A phenylalanine on a helix marks one edge of this site on a DUF3297 domain-containing protein from Malikia. Most of the remaining surface is loops, mixing hydrophobic and charged side chains.

Target: MSDNRPALPDHLSIDPRSPHHVAAVFEHDIGILFNGKDRSDVCEYCISEGWVKVPAGKTVDRKGFPLLIKLKGQVEVFYR

Starting nanobody: EVQLVESGGGLVQAGGSLRLSCVASGIIISNSILAWYRQPPGNERDWVATIPRGNRLYADSVKGRFTVSRDNAKNTLYLQMNSLEPEDTATYYCWDYINEIWGQGTLVTVSS

Computed backbone of the complex, before any changes:
């Protein structure tokens, strides 16, 4: 059986409401390096623009919903 | 009529383990993204772990000690917590990103 995993996109979000959500990619285990470090908390990335979004730690918005923060840096992605 | 109900919390000694459950009703969890958050006494809710479909995301503070998982047949999200520390003391909440609802929480107390 050939490897039929989809190419990892330039921009990917875990949020199914996002236009950058690609459900087929999430059928597989994805690794993300940010500035060379393997991160386990990346909710959205963009390789060409050089950023990731990660949970903001101890913050939620005014509606009580989880917040993300954007971190700028070098992004590499791969299937594990 | 979407509900998330957490259970499995309790008092445990440092170094111990607990498994939390979040039973969902009114939704099919395989169609959503679920997460665990925790709120230490007197503090804001902190992210712990998220399970999109087959991938798992963790806060750095729990990586290697906690495992998030789900059982689609039981419509249940789990959090296996090992090597517990007093700093893990919190009320643990389940969150559904799609329906934007919280569960009511289950208290975990880790004694030294």
């Amino acid at each position: 059986m050939s490897d039929n995993r989809p190419a990892l996109p330039d921009h990917l979000s875990i949020d199914p409401r996002s236009p950058h959500h690609v459900a087929a990619v999430f059928e597989h285990d994805i690794g993300i390096l940010f500035n060379g470090k393997d991160r386990s908390d990346v909710c959205e990335y963009c390789i060409s623009e050089g950023w990731v979004k990660v949970p903001a730690g101890k913050t939620v918005d005014r509606k009580g919903f989880p917040l993300l923060i954007k971190l700028k840096g070098q992004v590499e992605v791969f299937y594990r | 009529e979407v509900q998330l109900v957490e259970s499995g919390g309790g008092l445990v000694q440092a170094g111990g383990s607990l498994r939390l459950s979040c039973v969902a009703s009114g939704i099919i969890i395989s169609n959503s993204i679920l997460a665990w958050y925790r709120q230490p006494p007197g503090n804001e809710r902190d992210w712990v772990a998220t399970i999109p479909r087959g991938n798992r995301l963790y806060a750095d503070s729990v990586k290697g000690r906690f495992t998030v998982s789900r059982d689609n047949a039981k419509n249940t999200l789990y959090l296996q917590m090992n090597s517990l520390e007093p700093e893990d003391t919190a009320t643990y909440y389940c969150w559904d990103y799609i329906n934007e609802i919280w569960g009511q929480g289950t208290l975990v107390t880790v004694s030294s």

All structures and binding effects here are model predictions, not experimental results. Numbering is sequential along each chain.

At the start, the binder's CDR2 forms backbone hydrogen bonds with that phenylalanine, target F26, and with target S40. CDR1 meets target I14 and P16, while CDR3 and the framework cover target F65 and P66. Each candidate is made from, and compared with, the best design so far: the parent.

## Candidate 1

Q: What does Y97→T do in CDR3?

A: Computed binding is about unchanged, so the parent stays. The tyrosine only grazes target R17; the smaller threonine meets target G64, with the nanobody docked differently.

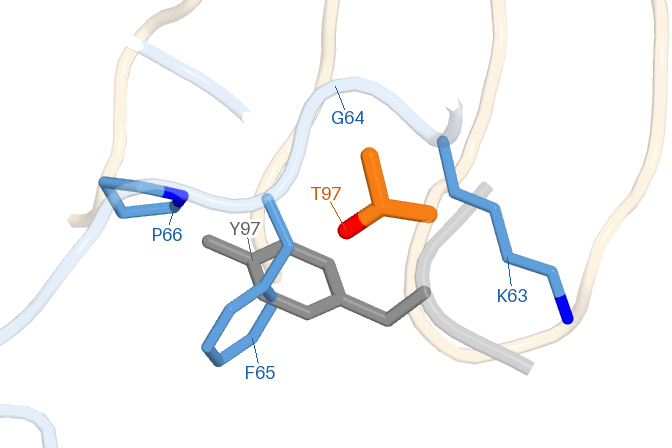
Y97→T near target K63 through P66, with the old side chain gray, the new one orange and the target blue. The close-ups each come from a single predicted structure, whose polar contacts are dashed; the description keeps to bonds found in a majority of the models.

## Candidate 2

Q: How do G54→H and L57→I fare in CDR2?

A: Computed binding goes down. The parent's G54 hydrogen-bonds to the target F26 backbone, and its L57 lies against target I14, S40 and C43. The candidate cannot be placed reliably, so contacts do not explain the loss.

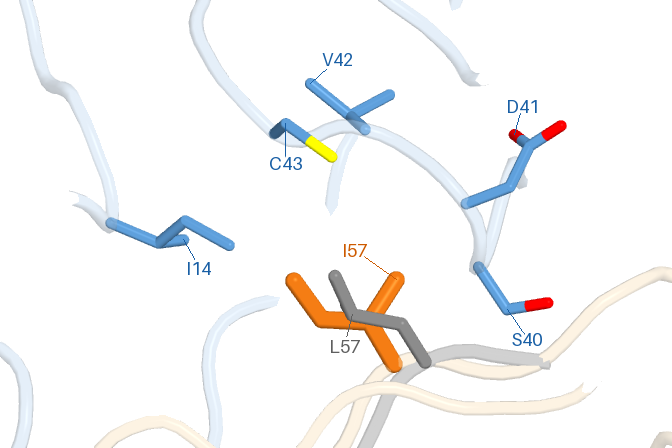
L57→I beside target I14 and S40 through C43.

## Candidate 3

Q: What about P52→T with L57→K?

A: Predicted binding holds roughly level, and neither mutation is kept. Both positions leave target I14 as the nanobody shifts. Threonine hydrogen-bonds to the target S40 backbone, while lysine forms a salt bridge with target D41, perhaps offset by the positive target R39 nearby.

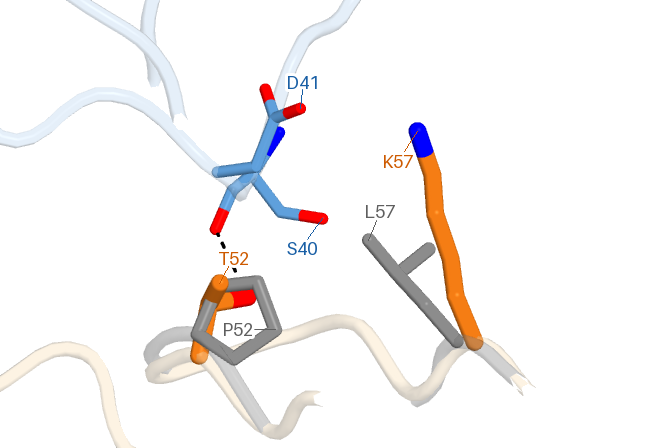
P52→T and L57→K near target S40 and D41, with the parent laid onto the new pose.

## Candidate 4

Q: What follows from Y58→H and Y97→P?

A: The pair is predicted to bind more weakly. Binder Y58 holds target S40 through backbone hydrogen bonds, and Y97 brushes target R17. No dependable complex emerges, leaving the cause open.

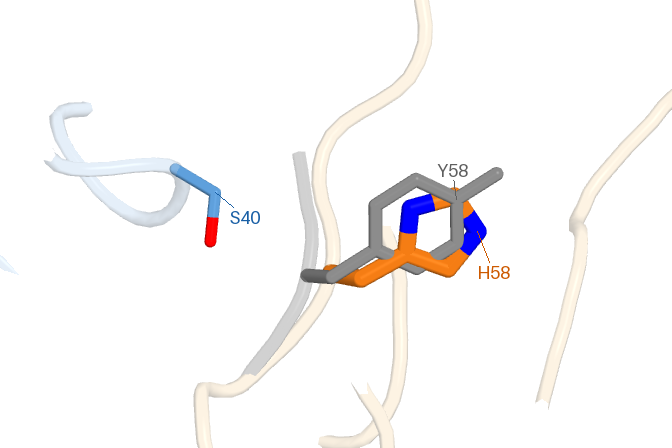
Y58→H beside target S40, laid onto the parent's pose.

## Candidate 5

Q: What happens when N55→Y accompanies Y97→T?

A: Computed binding goes up sharply, and this becomes the parent. Binder N55 only skims target F26 and H28 through I30. Tyrosine nestles against target I14, F26, I30 and I32 and hydrogen-bonds to the target V42 backbone. An aromatic ring suits that hydrophobic cluster, and a hydroxyl can satisfy a polar backbone group.

Binder T97 hardly reaches target R17, and that mutation alone makes little difference, so Y55 probably supplies the gain.

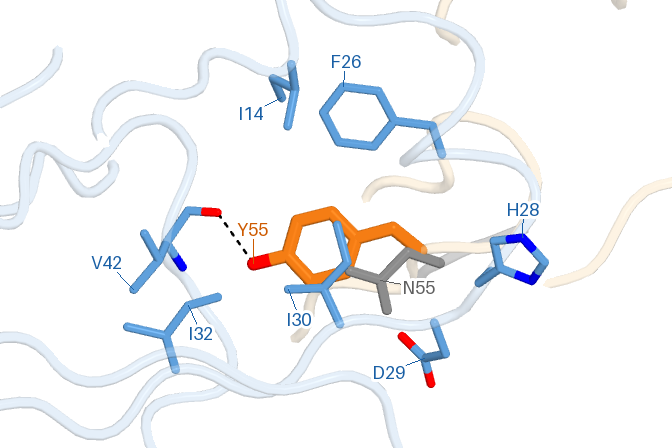
N55→Y among target I14, F26, I30, I32 and V42.

## Candidate 6

Q: What comes of shortening side chains with L57→A and E100→D?

A: Computed binding falls steeply. The parent's L57 rests on target D41, V42 and C43, and its E100 on target F65. Shorter side chains may not reach, though the new arrangement is too uncertain to tell.

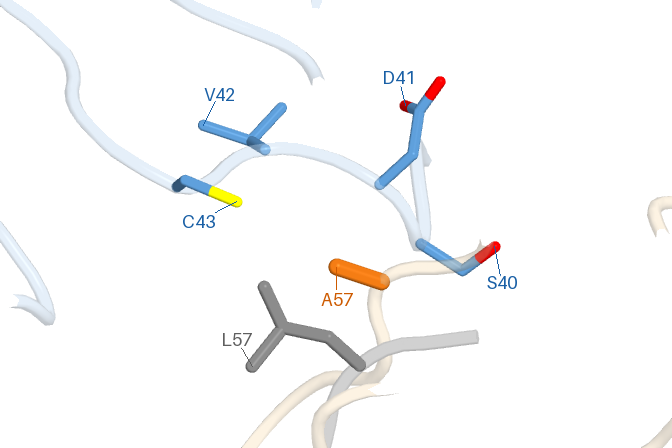
L57→A next to target S40 through C43.

## Candidate 7

Q: How does Y55→N with R56→K compare?

A: It is predicted to bind far more weakly. The nanobody repositions, leaving N55 in faint contact with target D41 and P55. K56 has no steady partner, whereas R56 made a backbone hydrogen bond to target D29. Losing the tyrosine's hydrophobic contacts is the likely cause.

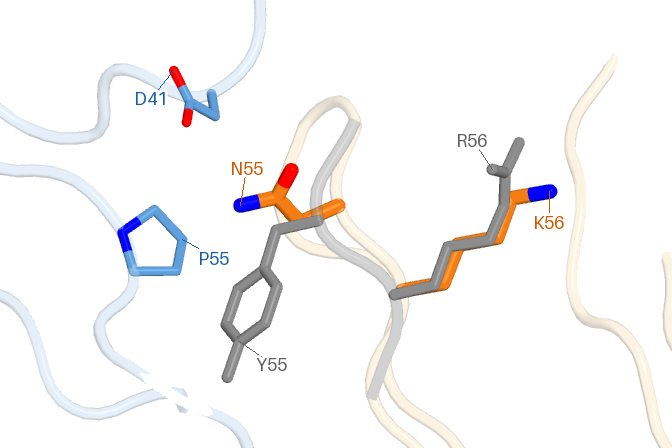
Y55→N and R56→K near target D41 and P55, with the parent laid onto the new pose.

## Candidate 8

Q: What does G54→N do?

A: This candidate is predicted to bind more tightly and becomes the parent. Asparagine keeps glycine's backbone bond to target F26, adds a hydrogen bond to the target E27 backbone, and touches target E27 and H28. A small polar side chain seems to suit this helix end. Binder R56 also gains a salt bridge with target D29.

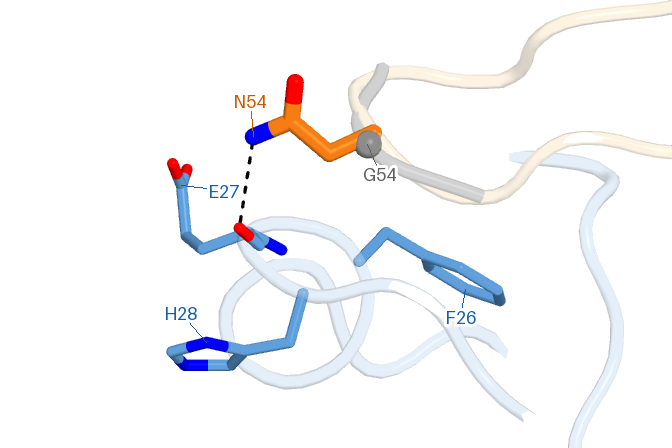
G54→N alongside target F26, E27 and H28.

## Candidate 9

Q: Where do R53→S and L57→F lead?

A: Computed binding drops a long way. The parent's R53 leans on target F26 and pairs with the negative target E27, while L57 meets target D41 and C43. Serine cannot form that salt bridge, but without a trustworthy structure neither mutation can be singled out.

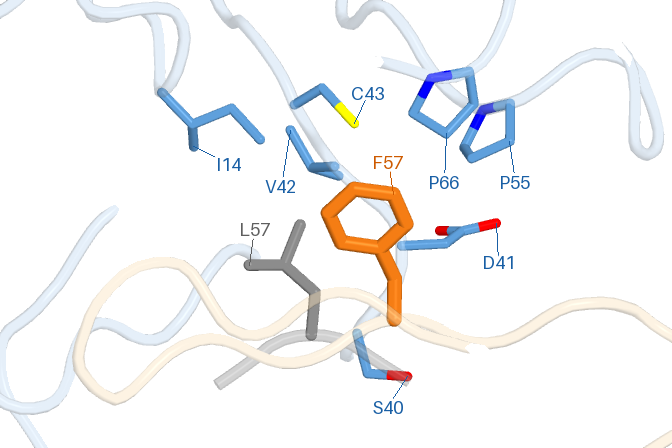
L57→F among target I14, D41, C43, P55 and P66.

## Candidate 10

Q: And L57→P alone?

A: The nanobody is predicted to bind much more weakly. Leucine sits against target D41 and C43; with proline, the model settles on no clear placement. Proline may distort the backbone beside binder Y58, which bonds to target S40.

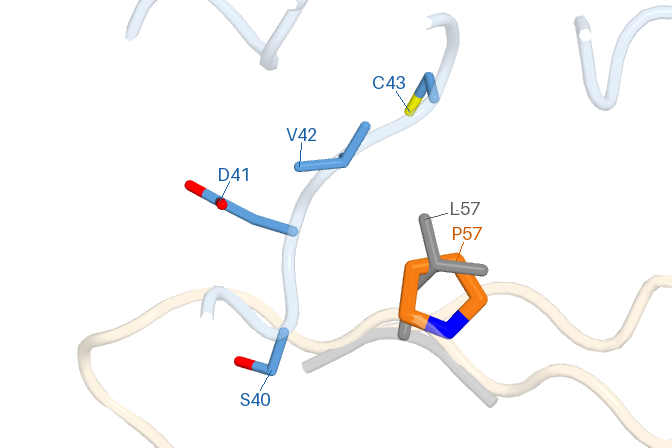
L57→P by target S40 through C43.

## Candidate 11

Q: What is the effect of L57→W?

A: Computed binding goes down sharply. Tryptophan keeps leucine's contacts with target D41 and C43 and reaches others, including target I14, P55, F65 and P66. However, binder R56 and Y58 lose backbone hydrogen bonds to target D29 and S40, respectively. The bulky ring may gain surface by displacing its neighbours.

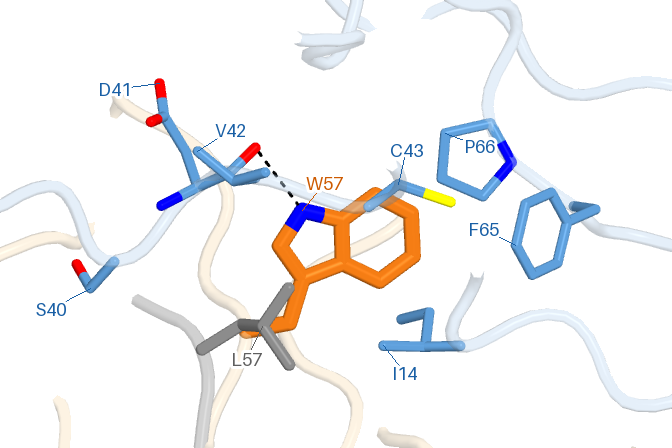
L57→W amid target I14, D41, C43, F65 and P66.

## Candidate 12

Q: How do I33→L in CDR1 and R56→K fare together?

A: Computed binding goes up, and both carry forward. Where isoleucine touches only target P16, leucine also reaches target I14, perhaps fitting this hydrophobic patch better. Lysine keeps the backbone bond to target D29 but loses the salt bridge. Binder I98 and W102 gain contacts with target R17 and G64, respectively. Neither mutation is tested alone, so the credit belongs to the pair.

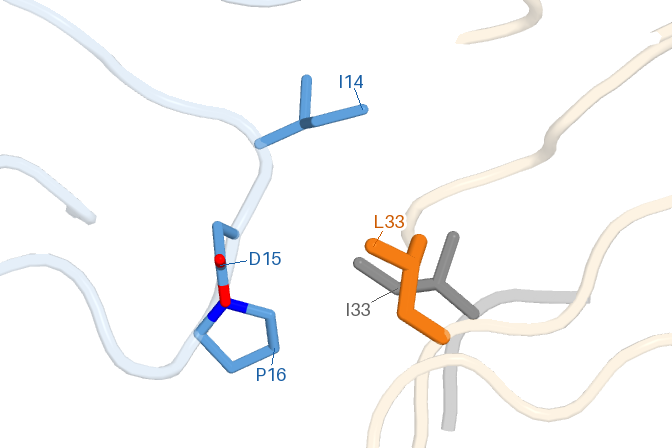
I33→L beside target I14, D15 and P16.

## Candidate 13

Q: What does a charge change, L57→D, bring?

A: This version is predicted to bind far more weakly. Leucine covers target D41, V42 and C43. Aspartate would put a negative charge near target D41, so repulsion is plausible, although no reliable complex is available to show it.

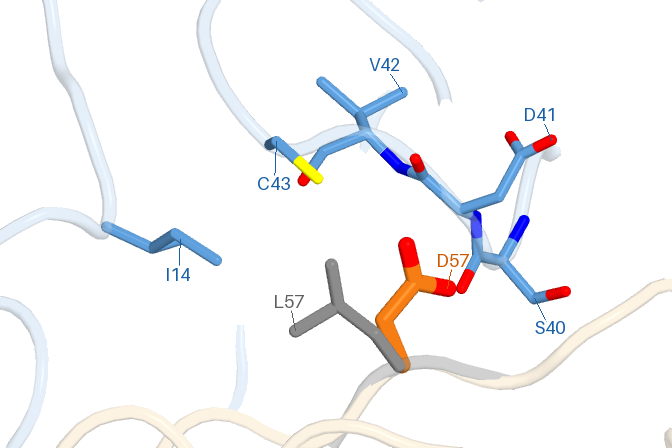
L57→D near target I14 and S40 through C43, laid onto the parent's pose.

## Candidate 14

Q: What about L33→F with W95→D?

A: Computed binding goes down greatly. Phenylalanine retains target I14 and P16 and adds target F65. But aspartate loses tryptophan's contact with F65, and binder E100 also lets go of it. Removing an aromatic partner from that ring may be the cost, though the mutations are not separated.

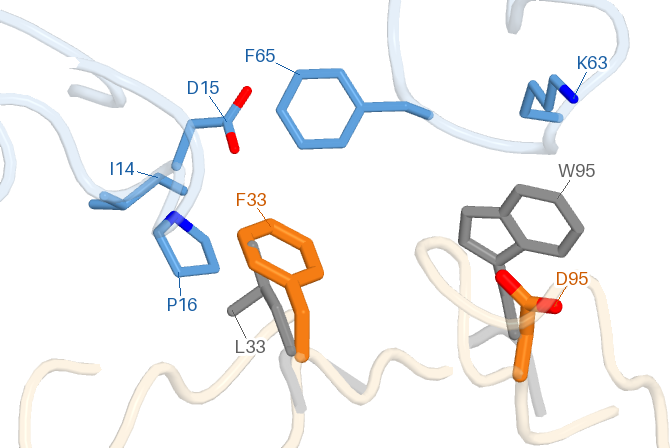
L33→F and W95→D near target I14, P16, K63 and F65.

## Candidate 15

Q: How does the binder respond to P52→I and L57→M?

A: It is predicted to bind much more weakly. In a changed orientation, position 52 trades target I14 for C43 and P66, and position 57 trades target D41 through C43 for K58 and P66. Staying hydrophobic is apparently not enough to preserve the fit.

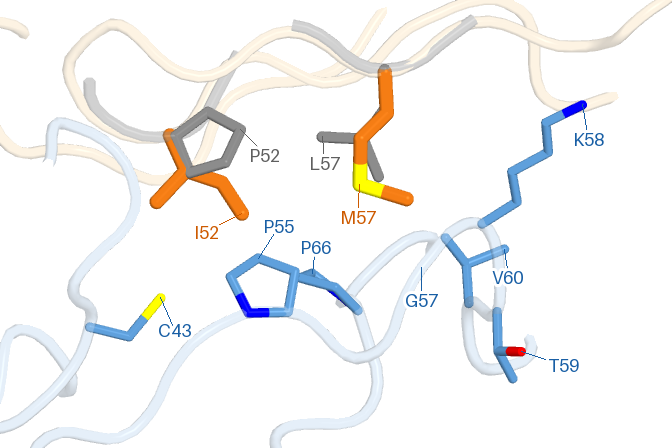
P52→I and L57→M near target C43, K58 and P66, with the parent laid onto the new pose.

## Candidate 16

Q: What does L33→P do?

A: Computed binding falls markedly. Proline keeps target P16 but loses I14, despite new contacts elsewhere with target K63 through F65. Its short ring may lack leucine's reach or strain the binder's backbone.

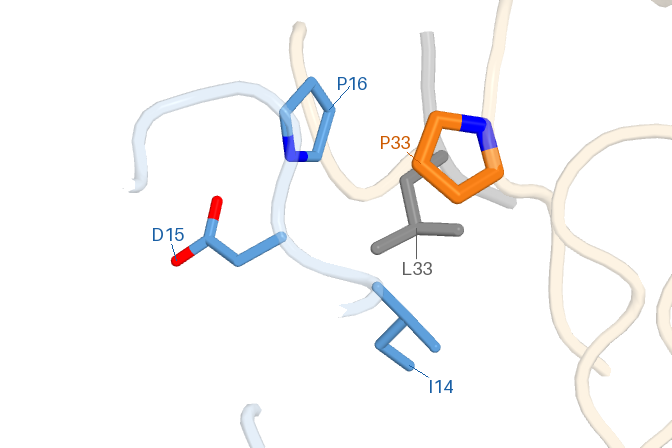
L33→P next to target I14, D15 and P16.

## What this target wants

The best design is candidate 12, carrying I33→L, G54→N, N55→Y, R56→K and Y97→T. It is predicted to bind far more tightly than the starting nanobody, with a confidently modelled interface.

Final nanobody: EVQLVESGGGLVQAGGSLRLSCVASGIIISNSLLAWYRQPPGNERDWVATIPRNYKLYADSVKGRFTVSRDNAKNTLYLQMNSLEPEDTATYYCWDTINEIWGQGTLVTVSS

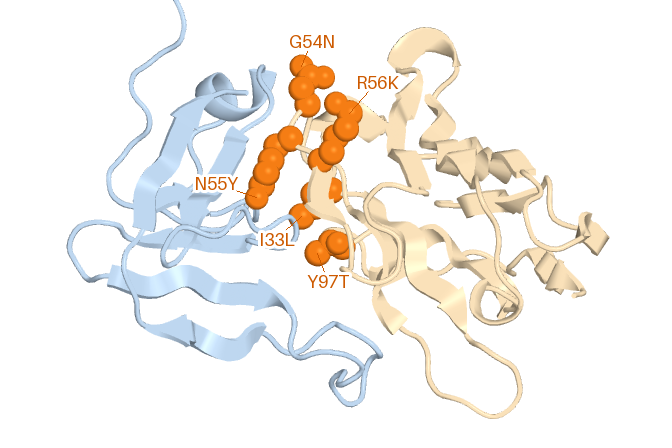
The final complex, with the target pale blue, the binder pale orange and the mutated side chains as orange spheres.

The predictions favor an interface built around CDR2. Binder position 55 does best with tyrosine, which meets target I14, F26, I30 and I32 while bonding to the V42 backbone. Position 54 favors a small, hydrogen-bonding asparagine beside target E27, and position 57 a moderately sized, nonpolar leucine over target D41 through C43. Around them, the best design keeps binder R53 paired with target E27, L33 against target I14 and P16, and W95 on target F65.

The predictions argue against proline at binder positions 33 and 57, and against aspartate or tryptophan at 57. They favor adding contact where a side chain scarcely engages the target, provided CDR2 keeps its backbone hydrogen bonds.